Client: The surface this nanobody covers on its target, a PqqD family protein, takes in an exposed strand, the helices beside it and a stretch near the N-terminus.

The target sequence is: MPLLGRPGTTREGRNRMLALSSRVVRAHEPLSTEVHGETIMMDSQLGRYVNLDGVATAIWRELAEPIDVATLCDRLQARYAGDSETIRRDVLAFAAQLIENGLVRELD

The starting binder is: QVQLQESGGGLVQAGGSLRLSCAASGSVSDFSPMTWYRQAPGKQREWVATMYSKHWKEYASSVEGRFTLSRDNAKNTVYLQMNSLKPEDTAVYYCNLEQDGEEYWGQGTQVTVSS

The predicted pose of the binder on its target:
Amino acid sequence: MPLLGRPGTTREGRNRMLALSSRVVRAHEPLSTEVHGETIMMDSQLGRYVNLDGVATAIWRELAEPIDVATLCDRLQARYAGDSETIRRDVLAFAAQLIENGLVRELD
Amino acid sequence: QVQLQESGGGLVQAGGSLRLSCAASGSVSDFSPMTWYRQAPGKQREWVATMYSKHWKEYASSVEGRFTLSRDNAKNTVYLQMNSLKPEDTAVYYCNLEQDGEEYWGQGTQVTVSS
């Protein structure tokens, strides 16, 4: 029997891995506010509240407009300490999770 | 292979607090979601909260503002701090890990909130 899942966890992104050349953007604009540099979103359609910390908030801000993952990584490297390979890996994983959960979509 | 062990359940009066722990034996990635579910007698299992990473936490509207996720990486443990508990929170609470295409479940811990 399929598990009654988390809201949005059955939403499909692409079946293949996200690449640095992939273009991504917010799938919709949930009600949100920033408190002390962190994001609180209310997604009433899915019945969930989303908390993003400072780094995740910076990523979310960049996703207001279409952006390729490589450019997103470059912008984060300019703002945050960390080696390039680690940032790329983490951003790819994070973006893929956002797509899987219906917050972000990949553009064709 | 990962094994999960919940602890911290018990009997508490309404308005009280409990902290649940989900300790993982084995290697757990920072990007593997850890989720709390609960199941009350005669009801379907209900999603409560998910930690996708320390950067990203999600809560069901029924618990937002009352329940808080945290993680101690040194102990490989995720916590669910439950405040302002209500009789409706009475359930067996289960921890779940999704890693490398597999799901892992703990045995559950009983939380009983008396009025």

How do the two meet?

Consultant: The binder's CDR2 pairs backbone to backbone with target Y49, N51 and D53, and binder W56 lies between that strand and the helix carrying target F94 and Q97. Numbering runs sequentially along each chain, with no antibody scheme. All structures and binding effects here are computed estimates that experiments would have to confirm. Each trial is compared with the best design so far, the template.

Client: Are H55R and E103L together predicted to make this a weaker binder?

Consultant: No, predicted binding is about unchanged, so the template stays. Binder H55 hydrogen-bonds to target D53 and touches target V55. Arginine keeps the backbone pairing and offers D53 a salt bridge, apparently a fair exchange. In CDR3, E103 only grazes target L3, and leucine finds no lasting partner.

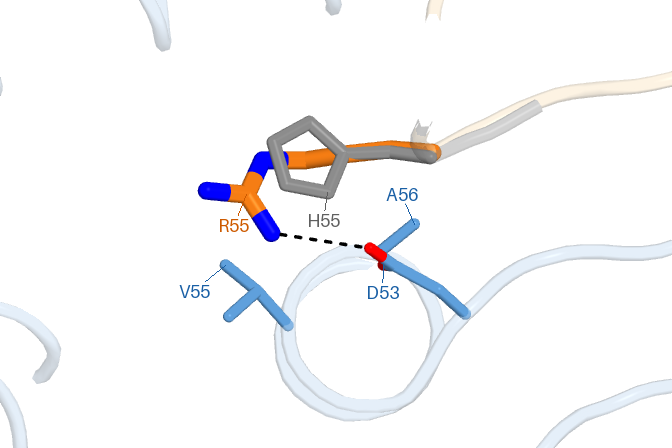
H55R beside target D53, V55 and A56, with the old side chain gray, the new one orange and target residues blue. Each close-up shows one of several predicted models, with close polar atoms joined by dashes; the text goes by what most predictions agree on, which may be fewer bonds.

Client: Do S53N, K57I and E58M strengthen the binder's modelled hold on the target?

Consultant: Yes, they strengthen predicted binding, and all three CDR2 substitutions enter the template. Binder S53 has no stable contact, whereas asparagine hydrogen-bonds to target Q97. Position 57 keeps its backbone bond to target N51. M58 gives up glutamate's salt bridge to target R48 but still lies against R48 and V50, where a nonpolar chain may suit the valine. The credit cannot be divided among them.

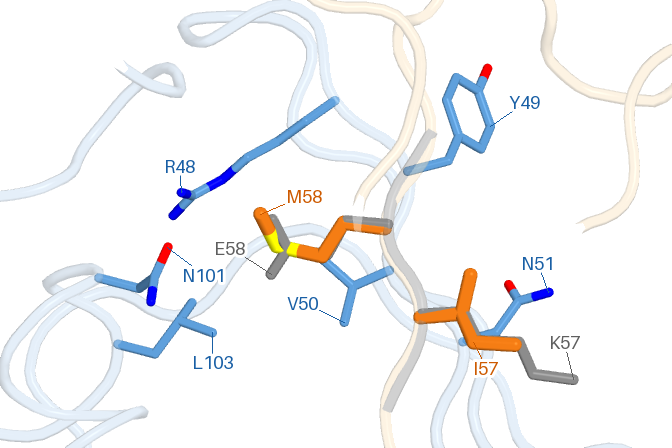
E58M and K57I with target R48, Y49, V50 and N51.

Client: Does the P33R variant enhance predicted binding?

Consultant: No, it reduces computed binding and is dropped. Binder P33, in CDR1, only brushes target R6 and Q97. Arginine forms a salt bridge with target E100 but brings positive charge near target R6 and R14. Binder F31 also loses its backbone bond to Q97, and binder Y52 stops resting on R6. Repulsion and disturbed neighbours plausibly outweigh the new bridge.

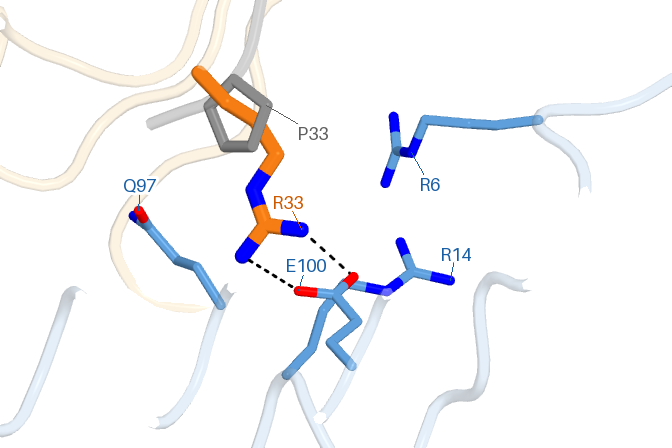
P33R with target R6, R14, Q97 and E100.

Client: How would binding shift if the binder took on F31V and Y59M?

Consultant: It is predicted to stay about level, so neither is kept. Binder F31 lies against target D90, A93 and F94. The smaller valine reaches only A93 of these, but retains the backbone bond to target Q97. M59 likewise preserves the backbone bond to target Y49, which suggests that neither aromatic ring is essential.

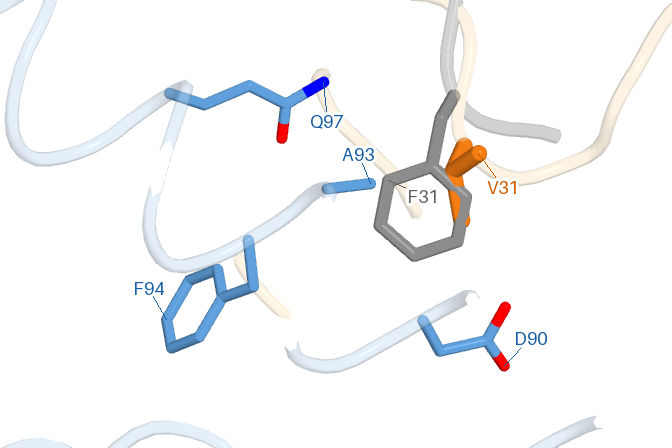
F31V with target D90, A93, F94 and Q97.

Client: Is M58L expected to make this a weaker binder?

Consultant: Yes, weaker in the prediction, so methionine stays. Leucine touches the same target residues, R48 and V50, while binder W56 loses touch with target L103. A branched side chain may fit less comfortably than flexible methionine, though the contacts at 58 do not themselves explain the loss.

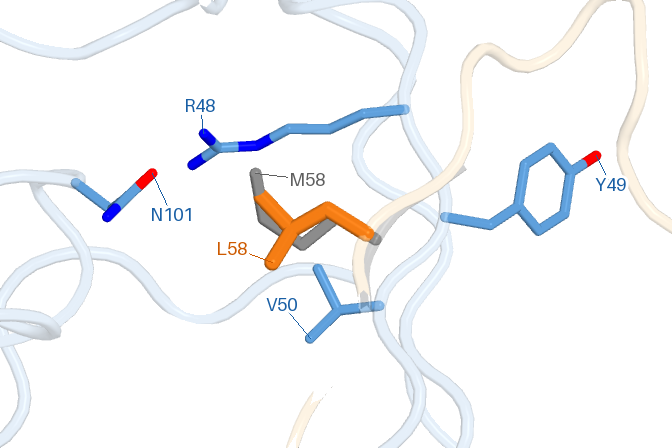
M58L with target R48, Y49, V50 and N101.

Client: Do T50K, W56T and Y59G strengthen the modelled hold?

Consultant: No, predicted binding gets far weaker, and the template stands. Binder W56 fills a largely hydrophobic pocket formed by target V50, L52, F94, Q97, L98, N101 and L103, where threonine reaches only L52. Lysine loses binder T50's contact with target R6, and binder W47 parts from target R6 and P7. G59 keeps the backbone bond to target Y49. The emptied pocket is a likely cause, but this trial does not isolate it.

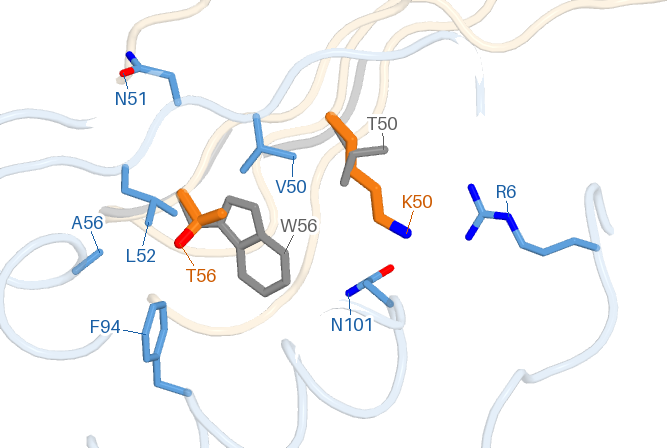
W56T and T50K with target R6, V50, L52, F94 and N101.

Client: Does the P33Q variant enhance computed binding?

Consultant: No, it reduces predicted binding, so proline remains. Glutamine turns a glancing contact with target R6 into a hydrogen bond, yet binder Y52 again stops resting on R6. Since a neutral replacement also loses ground, charge cannot be the whole story at 33. Proline's rigidity may help position its neighbours.

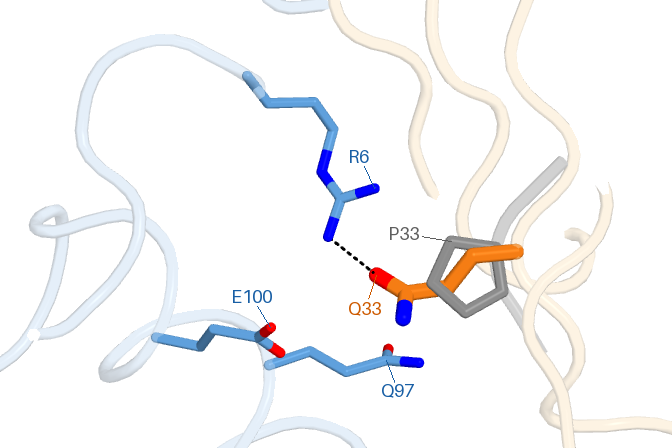
P33Q with target R6, Q97 and E100.

Client: How would binding shift with F31H, Y59R and E98S?

Consultant: By the prediction, it would hardly shift, and the template is unchanged. H31 adds a hydrogen bond to target D90 and R59 adds one to target N51, both keeping their backbone bonds. In CDR3, serine gives up E98's salt bridges to target R6 and R14, but also removes a negative charge near target E100. Binder N53 loses its bond to target Q97. Gains and losses may cancel.

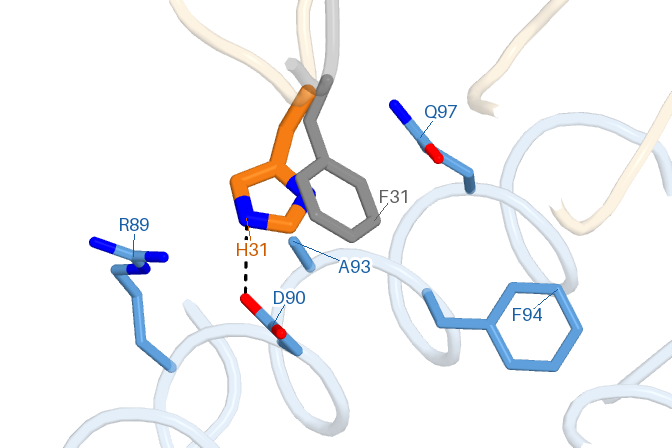
F31H with target D90, A93, F94 and Q97.

Client: Are M58I and Y59F predicted to make this a weaker binder?

Consultant: Yes, modelled binding is weaker, and both are discarded. Isoleucine still meets target R48 and V50, and F59 leans on target Y49 while keeping its backbone bond. Elsewhere, binder S61 slips off Y49 and binder F31 off target F94. Alongside M58L, this hints that branching at 58 is unwelcome, although Y59F may contribute.

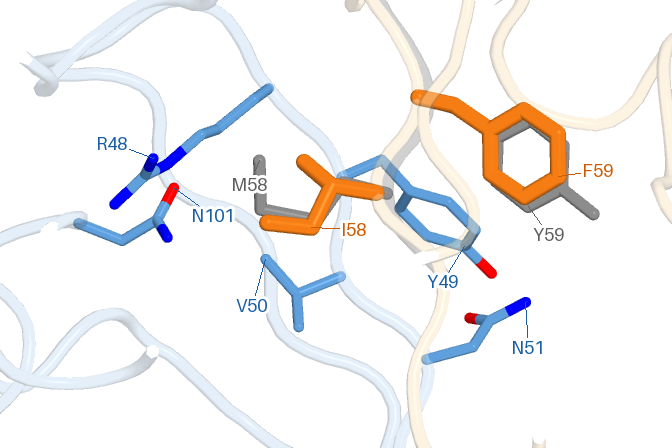
M58I and Y59F with target R48, Y49, V50 and N51.

Client: Do F31N and Y52N strengthen the computed hold?

Consultant: Yes, they strengthen predicted binding, and both join the template. N31 trades the ring's contacts with target D90 and F94 for a hydrogen bond to D90, still touching A93 and bonding to Q97 through the backbone. Binder Y52 rests on target R6, Q97 and N101 and hydrogen-bonds to R6 and N101, whereas N52 makes a backbone hydrogen bond to Q97. Small amides may suit this polar side of the helix, though neither is tested alone.

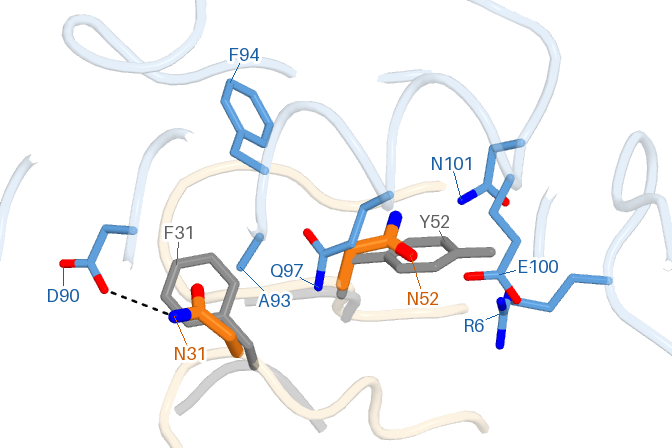
Y52N and F31N with target R6, D90, A93, Q97 and N101.

Client: Does the H55N variant enhance modelled binding?

Consultant: No, it greatly reduces predicted binding, so histidine stays. Asparagine keeps both the backbone pairing and the hydrogen bond with target D53, losing only the contact with target V55. That small difference does not explain so large a drop. Histidine and the tolerated arginine are larger and can carry positive charge, which might matter beside an aspartate.

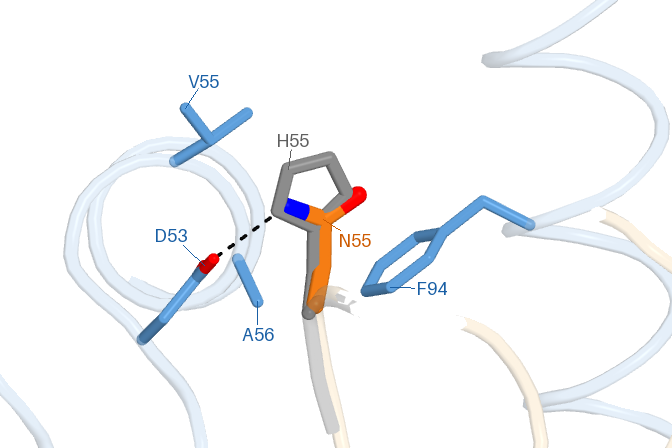
H55N with target D53, V55, A56 and F94.

Client: How would binding shift if the binder took on N53V, W56H and E98Y?

Consultant: It is predicted to weaken sharply, and none is kept. The variant cannot be placed reliably on the target, so its contacts are unknown. Chemically, valine cannot reproduce binder N53's side-chain bond to target Q97, histidine is smaller and more polar than the pocket's tryptophan, and tyrosine lacks the charge for E98's salt bridge to target R6. Any of these could contribute.

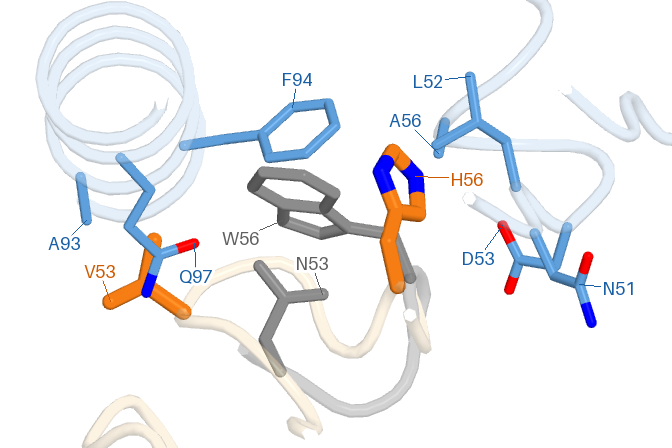
W56H and N53V laid onto the earlier design's pose, with target L52, D53, F94 and Q97.

Client: Is W56F expected to make this a weaker binder?

Consultant: No, a stronger one in the prediction, and it becomes the template. Phenylalanine touches the same pocket residues, including target V50, L52, F94, L98 and L103, while giving up tryptophan's hydrogen bond to target Q97. The gain belongs to this substitution alone. The contacts do not show why, but a compact, wholly nonpolar ring may sit more easily there.

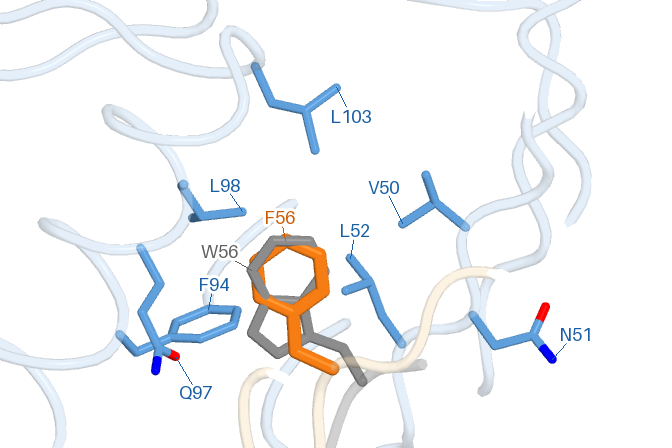
W56F with target V50, L52, F94, L98 and L103.

Client: Do H55I and E98M strengthen the modelled hold?

Consultant: No, predicted binding gets much weaker, and the template stands. No trustworthy bound arrangement emerges. Isoleucine has no polar side chain to offer target D53, and methionine cannot form E98's salt bridges to target R6 and R14. Because H55N is costly alone and E98S is tolerated in combination, position 55 is the likelier cause, though unproven.

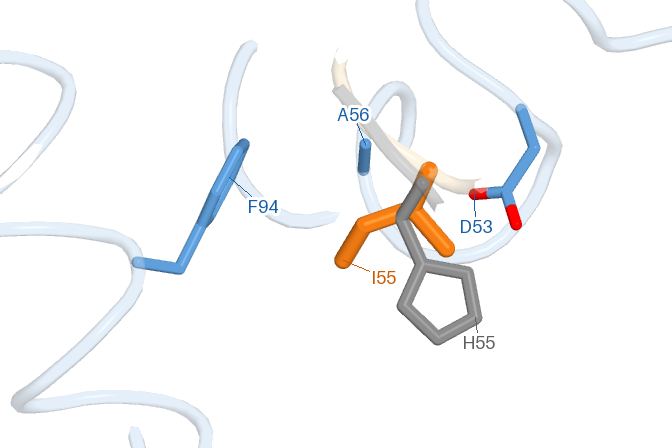
H55I with target D53, A56 and F94.

Client: Does the N53L variant enhance computed binding?

Consultant: No, it reduces predicted binding and is set aside. Leucine settles against target F94 and Q97 but forfeits asparagine's hydrogen bond to Q97. Binder N52 also loses its backbone bond to Q97, and binder E98 its bridge to target R14. The added nonpolar contact seems not to repay those losses.

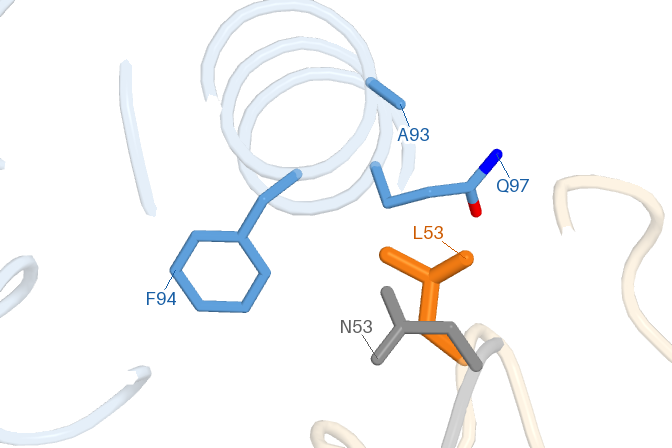
N53L with target A93, F94 and Q97.

Client: How would binding shift with I57T?

Consultant: It would probably not shift, according to the prediction, so isoleucine stays. Threonine makes the same backbone bond to target N51 as isoleucine and lysine, which suggests that this position works mainly through its backbone.

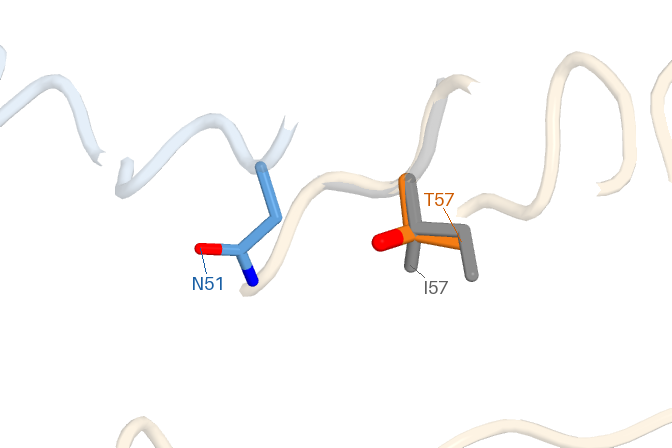
I57T with target N51.

Client: Which design comes out best overall?

Consultant: The one carrying F31N, Y52N, S53N, W56F, K57I and E58M. It is predicted to bind far better than the start, with a confidently modelled interface.

Its sequence is: QVQLQESGGGLVQAGGSLRLSCAASGSVSDNSPMTWYRQAPGKQREWVATMNNKHFIMYASSVEGRFTLSRDNAKNTVYLQMNSLKPEDTAVYYCNLEQDGEEYWGQGTQVTVSS

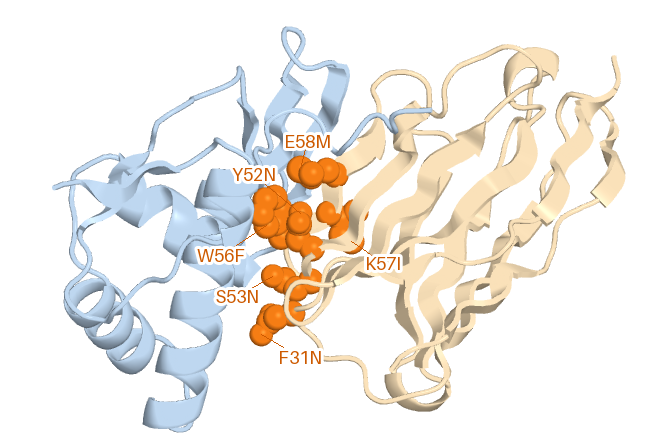
The whole final complex, with the target pale blue, the binder pale orange and side chains that differ from the start as orange spheres.

Client: What does this target want from a binder?

Consultant: The predictions favor a binder whose backbone at 55, 57, 59 and 61 pairs with target D53, N51, Y49 and G47, with some freedom of side chain at 57 and 59. From that segment, a hydrophobic aromatic ring at 56, preferably phenylalanine, fills the pocket between strand and helix. They favor histidine at 55 beside target D53, with arginine apparently tolerated, and flexible methionine at 58 over target V50.

Along the helix, they favor hydrogen bonds to target Q97, from asparagine at 53 and from the backbone at 31 and 52, where asparagines help as a pair. Binder W47, T50 and E98 meet target R6 in the best design, though their separate worth is untested.

The predictions argue against replacing binder P33 with arginine or glutamine, against asparagine at 55, and against leucine at 53 or 58. Less certainly, since the evidence comes from combined substitutions, they also disfavor isoleucine at 55 or 58 and a small or polar side chain at 56.